Biochemist: Our target is an HTH hxlR-type domain-containing protein from Bacteroidota, possibly just one domain of it, and our binder is an 88-residue minibinder.

The target sequence is: MKSTTPENTKEKTDCAVTFCMAQIGGKWKPIILFRISKGTNRFTGLLKEISGINRQMLSKQLKELEKSGILERKLFPEIPPRVEYSLTPFGKSLLSVIQSMNRWGIKHQTKKKTKSAQSTNQLPLFD

The starting binder is: DIEEVERLLDELVETSPSFAEKARRVKRYLEELKKTKDKKELKKIYEKIFYVLMGILRMAKAQGNERALELIQEIFTILIQKYEAEFQ

Folding the sequences together gives this model.
Amino acid sequence: MKSTTPENTKEKTDCAVTFCMAQIGGKWKPIILFRISKGTNRFTGLLKEISGINRQMLSKQLKELEKSGILERKLFPEIPPRVEYSLTPFGKSLLSVIQSMNRWGIKHQTKKKTKSAQSTNQLPLFD
Amino acid sequence: DIEEVERLLDELVETSPSFAEKARRVKRYLEELKKTKDKKELKKIYEKIFYVLMGILRMAKAQGNERALELIQEIFTILIQKYEAEFQ
């Protein structure tokens, strides 16, 4: 849908978090980037490490990250061949954001876990 | 998906008729894949496909054919994912 009015311009000049979400928004993209940054760079490895993602979704997410210039795909034409994914320089510039997400998650999921266990208003389901 | 690979092969030939013979050979191997259930034979058929695709890749590089390079990379990616799913 095209717009010749300020609404499109206004959307493009809204807060810069909007631009970041256009790059890595959604459930899977930050998780994929985190795993790639830690050395998991093949499709089957990502599929195994990322709980709950299926093949179709992982393939879609990787293609979108490649099209946005965050990932590059490398073909190694041996027998059998392999494909590896790596972060571009643009993709690497997002690592501090991804790492901040991870640090926040570590800090607060432990606090929620501790608080839930202390309150005893729910039975512990794990750990 | 085999059907997506066949579509991409047609697009590849559209970039240059020089790919036509190798594309037909890959298509014949893809039909063999559909009919084959034995894993040892299936693995051999995949290896034949990859060998032909390597020839296409070398041709596309020599031509400087950027569209063909994009197409052959996508074809490789689809088939590598299928191969790994079968043999992981």

Where do they meet?

Structural biologist: The site includes a proline-rich target loop, Pro77 to Pro81, and nearby strands and helices, faced by the binder's third and fourth helices. Every structure and binding effect we discuss is computed rather than measured.

Biochemist: Each round makes swaps in the running best, initially the starting binder. What does Phe50Trp/Glu84Lys do?

Structural biologist: It is predicted to destabilize the complex greatly. Originally, Phe50 in binder helix 3 rests against target Pro81, and Glu84 in helix 4 against target Thr44. The variant cannot be placed reliably, and the effects of the larger ring and reversed charge cannot be separated.

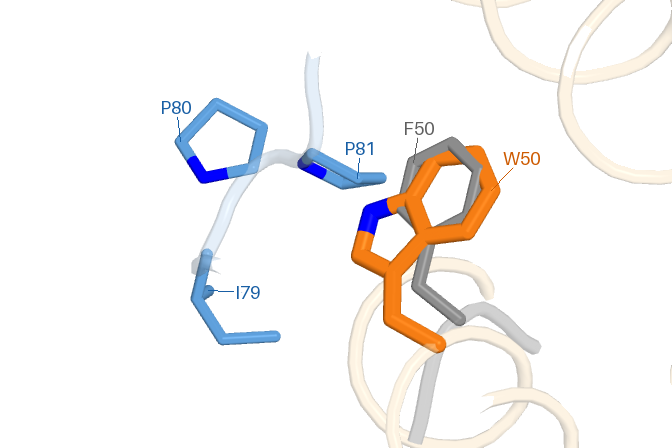
Phe50Trp beside target Ile79, Pro80 and Pro81, with the old side chain gray, the new one orange and target residues blue. In every panel, a dashed line is a polar contact in that particular model; a bond that most other predictions lack is treated as absent in the text.

Biochemist: What about Leu57Glu, in helix 3?

Structural biologist: The modelled interaction gets much weaker. Binder Leu57 lies against target Pro77, whereas the variant has no dependable binding mode. A carboxylate probably pays too much for shedding water beside that nonpolar ring.

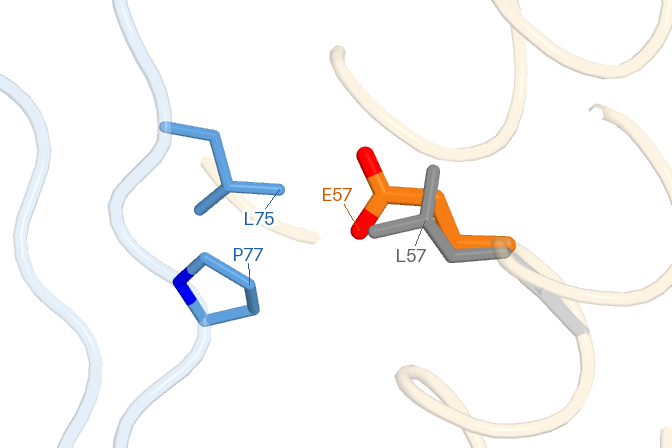
Leu57Glu, overlaid on the earlier pose, near target Leu75 and Pro77.

Biochemist: And Gln73Asn/Glu84Leu, both in helix 4?

Structural biologist: That pair is predicted to weaken binding sharply. Binder Gln73 touches target Arg73 and hydrogen-bonds to its backbone. The shorter asparagine might not reach, but the variant's placement is uncertain, and the side chain facing target Thr44 changes too.

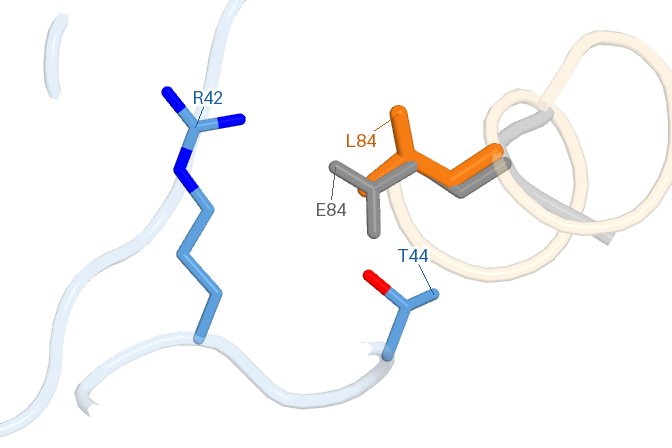
Glu84Leu, overlaid on the earlier pose, near target Arg42 and Thr44.

Biochemist: How does Met54Arg/Glu84Leu fare?

Structural biologist: It is predicted to destabilize the complex. Met54, in binder helix 3, spans target Pro77, Glu78 and Ile79. Arginine adds a hydrogen bond to that proline's backbone but loses the glutamate contact, while binder Leu84 still meets target Thr44. Either swap could be responsible.

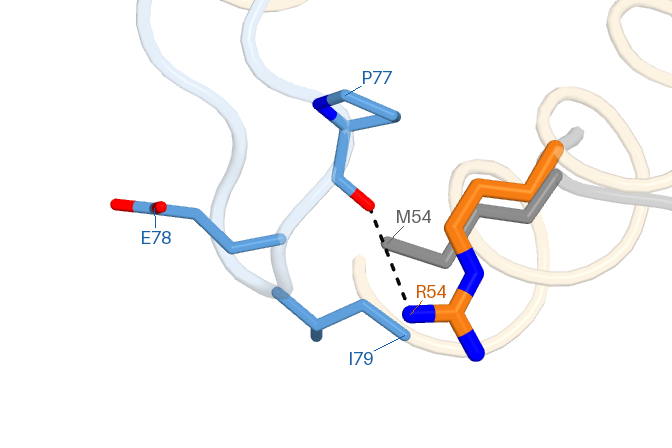
Met54Arg beside target Pro77, Glu78 and Ile79.

Biochemist: What happens with Gln73Asp?

Structural biologist: The modelled interaction becomes far weaker, and the binder finds no convincing position. Aspartate is shorter than glutamine and cannot donate a side-chain hydrogen bond, so it may lose the link to the backbone of target Arg73, despite their complementary charges.

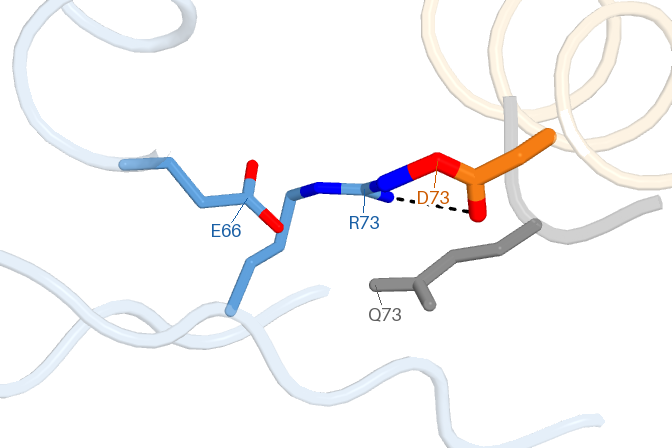
Gln73Asp near target Glu66 and Arg73.

Biochemist: And Lys82Asn, in helix 4?

Structural biologist: This swap is predicted to strengthen binding, and it joins the running best. The lysine has no lasting target contact, while asparagine hydrogen-bonds to target Arg55. A neutral amide that accepts hydrogen bonds plausibly suits arginine better than another positive charge does.

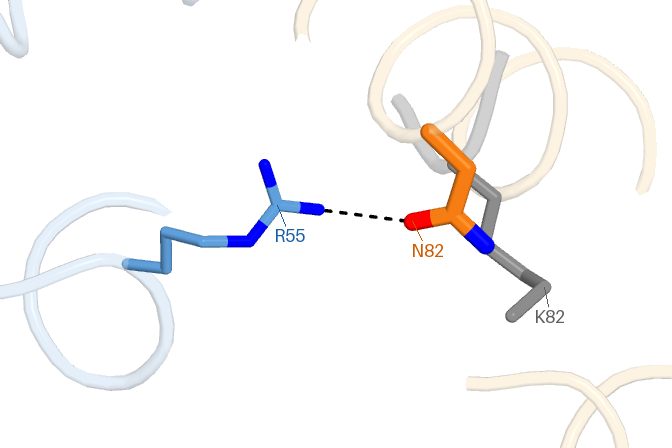
Lys82Asn beside target Arg55.

Biochemist: What comes of Phe50Glu/Gln81Leu?

Structural biologist: Together they are predicted to destabilize the complex severely, leaving its arrangement unclear. Beforehand, binder Phe50 meets target Pro81, and binder Gln81 meets target Phe43. Replacing a ring with a charge beside proline could be costly, as could losing glutamine's amide, but this round isolates neither.

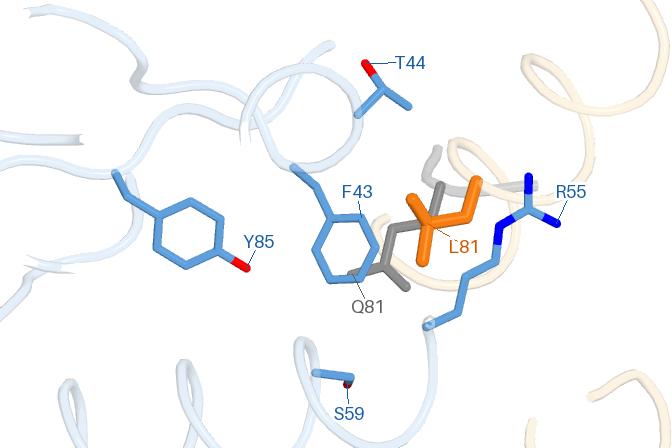
Gln81Leu among target Phe43, Thr44, Arg55, Ser59 and Tyr85.

Biochemist: How about Glu74Trp/Thr77Gln, in helix 4?

Structural biologist: The modelled interaction weakens greatly. Binder Glu74 forms salt bridges with target Lys63 and Arg73, and binder Thr77 hydrogen-bonds to the same arginine. Tryptophan cannot make those bridges, which is a possible cause, though there are two swaps and no trustworthy structure to inspect.

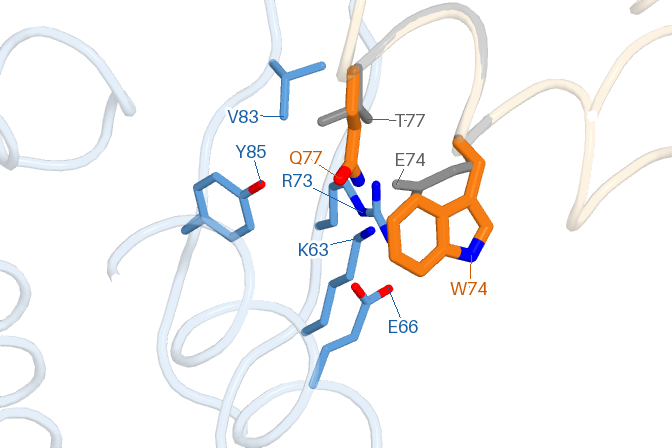
Glu74Trp/Thr77Gln, overlaid on the earlier pose, near target Lys63, Glu66 and Arg73.

Biochemist: What does Phe50Met do?

Structural biologist: It is predicted to weaken binding substantially. Methionine still touches target Pro81, so the contacts alone don't explain the loss. My inference is that proline prefers a flat aromatic face to a flexible chain, even a hydrophobic one.

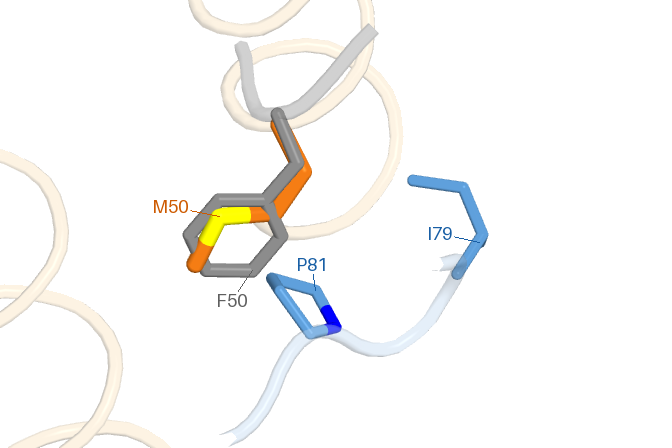
Phe50Met beside target Ile79 and Pro81.

Biochemist: And Glu74Asp?

Structural biologist: That is predicted to stabilize the complex and is carried forward. Aspartate keeps the salt bridges to target Lys63 and Arg73, while binder Thr77 loses its packing against that arginine but retains the hydrogen bond. Perhaps the shorter acid gives up less freedom in forming the same bridges.

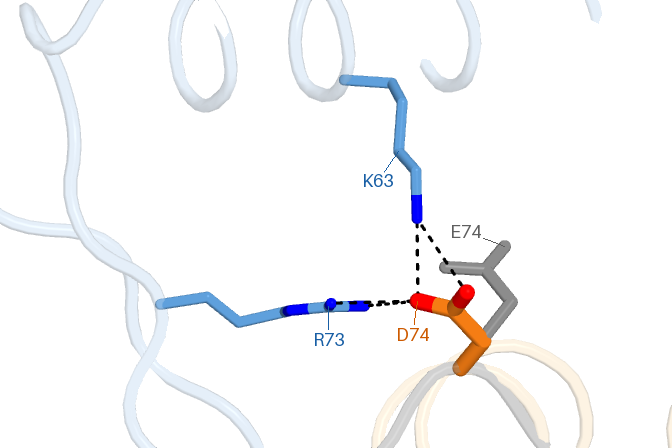
Glu74Asp beside target Lys63 and Arg73.

Biochemist: What about Gln81Met, in helix 4?

Structural biologist: The modelled interaction gets weaker. Methionine keeps the contact with target Phe43 and also touches target Arg55, and binder Glu70 gains a salt bridge to target Lys63. Those gains don't explain the result; this partly polar patch may prefer an amide.

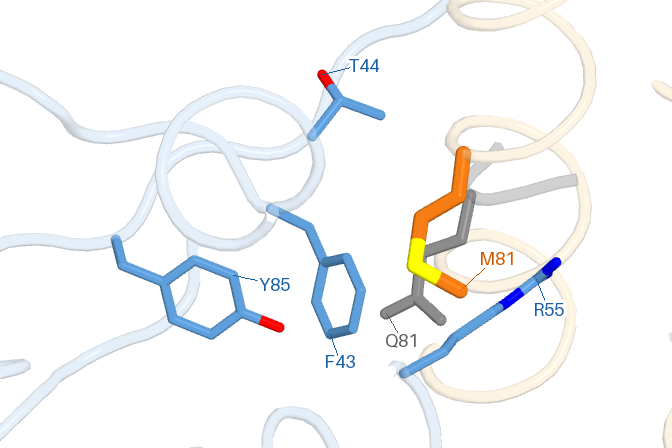
Gln81Met among target Phe43, Thr44, Arg55 and Tyr85.

Biochemist: How does Thr77Tyr turn out?

Structural biologist: It is predicted to destabilize the complex markedly. Threonine's hydrogen bond to target Arg73 gives way to one with the backbone of target Ser59, and the ring touches target Ser59, Leu62, Arg73 and Tyr85. Despite that wider reach, its bulk may disturb the fit around the arginine.

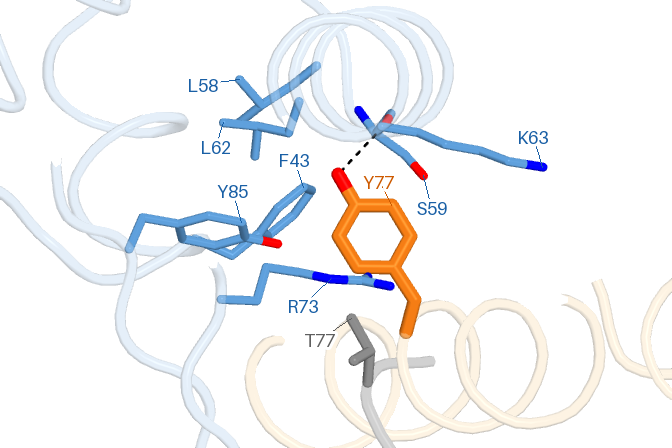
Thr77Tyr among target Ser59, Leu62, Arg73 and Tyr85.

Biochemist: And Asn82Glu/Glu84Lys?

Structural biologist: The modelled interaction gets much weaker. Binder position 82 loses its hydrogen bond to target Arg55. In the running best, binder Glu84 now forms a salt bridge with target Arg42 and a hydrogen bond with target Thr44; lysine loses both and brings a positive charge near that arginine. Binder Met54 also trades target Glu78 for Pro81. Both swaps may contribute.

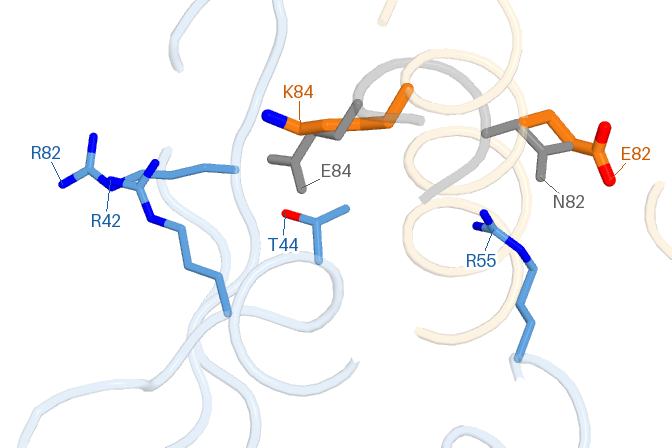
Asn82Glu/Glu84Lys near target Arg42, Thr44, Arg55 and Arg82.

Biochemist: What does Glu84Ile do alone?

Structural biologist: It is predicted to weaken binding greatly. Isoleucine still leans on target Thr44, but the hydrogen bond there and the salt bridge to target Arg42 disappear. That suggests the carboxylate itself matters, and nonpolar contact cannot replace it.

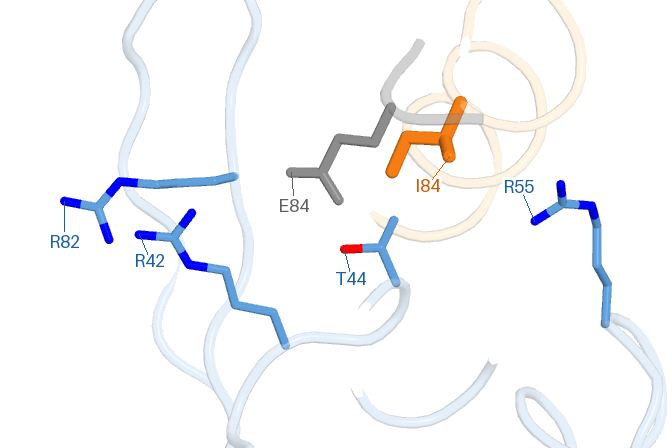
Glu84Ile near target Arg42, Thr44, Arg55 and Arg82.

Biochemist: What about Lys22Arg, in helix 2?

Structural biologist: The modelled interaction is essentially unchanged, so lysine stays. Both side chains are positive, and neither makes a persistent contact with the target.

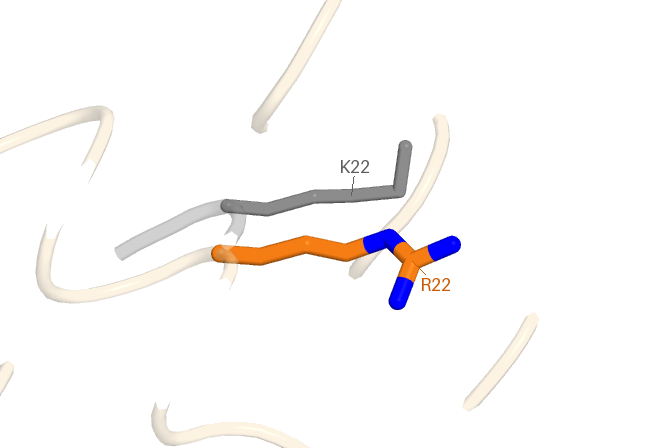
Lys22Arg, with no target residue close enough to draw.

Biochemist: And Phe50Trp/Ala85Leu?

Structural biologist: This pair is predicted to strengthen binding greatly, and both swaps enter the running best. Binder Trp50 covers target Ile79 as well as Pro81, and binder Tyr51 also gains contact with that isoleucine. In binder helix 4, Ala85 only grazes target Thr44, whereas leucine settles against target Thr44 and Arg55.

The larger side chains plausibly fill out the interface, but neither can take sole credit. Tryptophan's presence here does suggest that Glu84Lys drove the first round's loss, although the surrounding design differs.

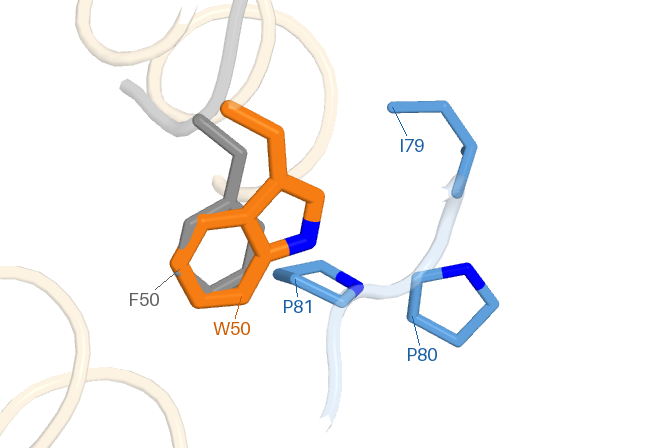
Phe50Trp beside target Ile79, Pro80 and Pro81.

Biochemist: What happens with Ile80Thr, in helix 4?

Structural biologist: Predicted binding stays about level, and the swap is not kept. Isoleucine contacts target Pro81 and Arg82, while threonine meets target Val83 instead. One contact may compensate for the others.

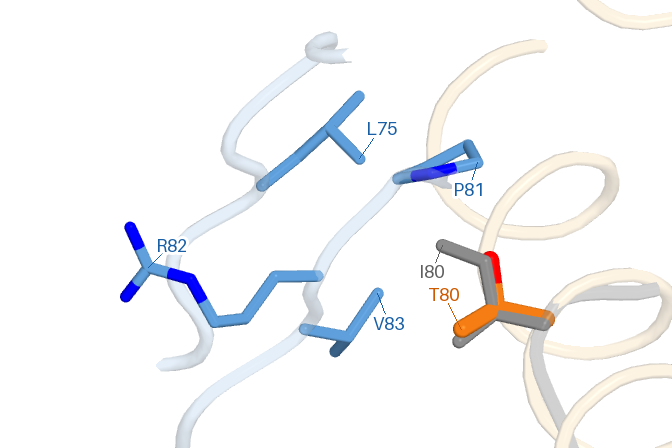
Ile80Thr among target Leu75, Pro81, Arg82 and Val83.

Biochemist: How about Glu47Tyr, in helix 3?

Structural biologist: The complex is predicted to be about as stable as before, so glutamate remains. It only brushes target Ile79 in the running best. Tyrosine makes fuller contact there, and binder Trp50 gains contact with target Pro80, but these additions bring no evident benefit.

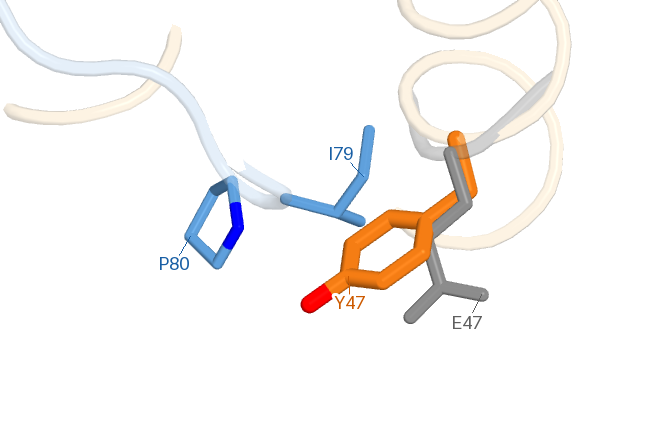
Glu47Tyr beside target Ile79 and Pro80.

Biochemist: And Thr77Ile?

Structural biologist: It is predicted to weaken binding. Isoleucine touches target Arg73 but lacks threonine's hydroxyl for hydrogen bonding. Tyrosine loses the same bond, so a small polar side chain seems to suit this position.

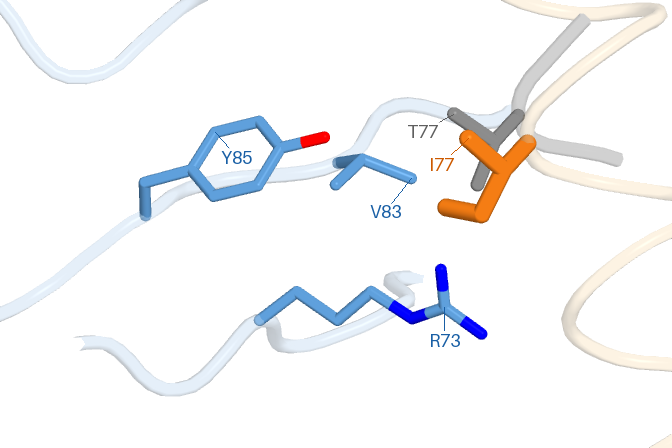
Thr77Ile near target Arg73, Val83 and Tyr85.

Biochemist: Which design comes out best overall?

Structural biologist: The one carrying Phe50Trp/Glu74Asp/Lys82Asn/Ala85Leu. Its modelled interaction is far stronger than the starting binder's, and its interface is predicted with confidence.

Its sequence is: DIEEVERLLDELVETSPSFAEKARRVKRYLEELKKTKDKKELKKIYEKIWYVLMGILRMAKAQGNERALELIQDIFTILIQNYELEFQ

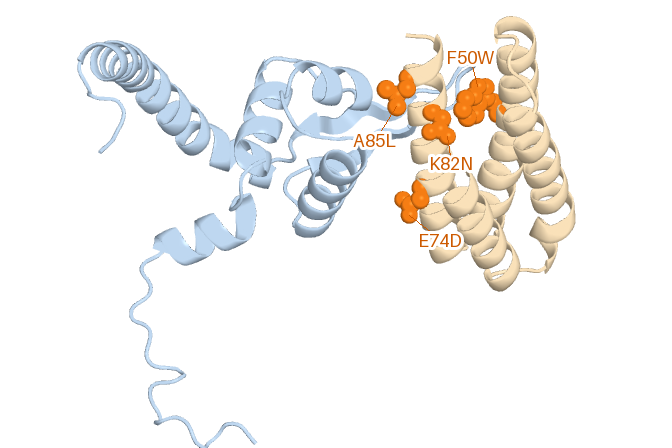
The final complex, with the target pale blue, the binder pale orange and side chains that differ from the start as orange spheres.

Biochemist: So what does this target want from a binder?

Structural biologist: Against the target's proline-rich loop, the predictions favor a largely nonpolar binder face: an aromatic ring at position 50, supported by Tyr51, Met54 and Leu57. Binder Phe76 and Tyr83 also touch that loop, though no swap tests them.

Along binder helix 4, they favor well-placed partners for the target's positive charges. Binder Asp74 pairs with target Lys63 and Arg73, and binder Glu84 with target Arg42. Binder Thr77 offers a small hydroxyl to target Arg73, while binder Gln81 and Asn82 hydrogen-bond to target Arg55. Binder Leu85, favored together with Trp50, adds nonpolar contact over target Thr44 and Arg55.

In the binder, the predictions argue against losing the ring at 50, putting an acid at 57 or 73, making 77 bulky or nonpolar, exchanging the amide at 81 for methionine, or removing the acid at 84. Extra contacts alone are a poor guide, especially when they come at the cost of an existing polar bond.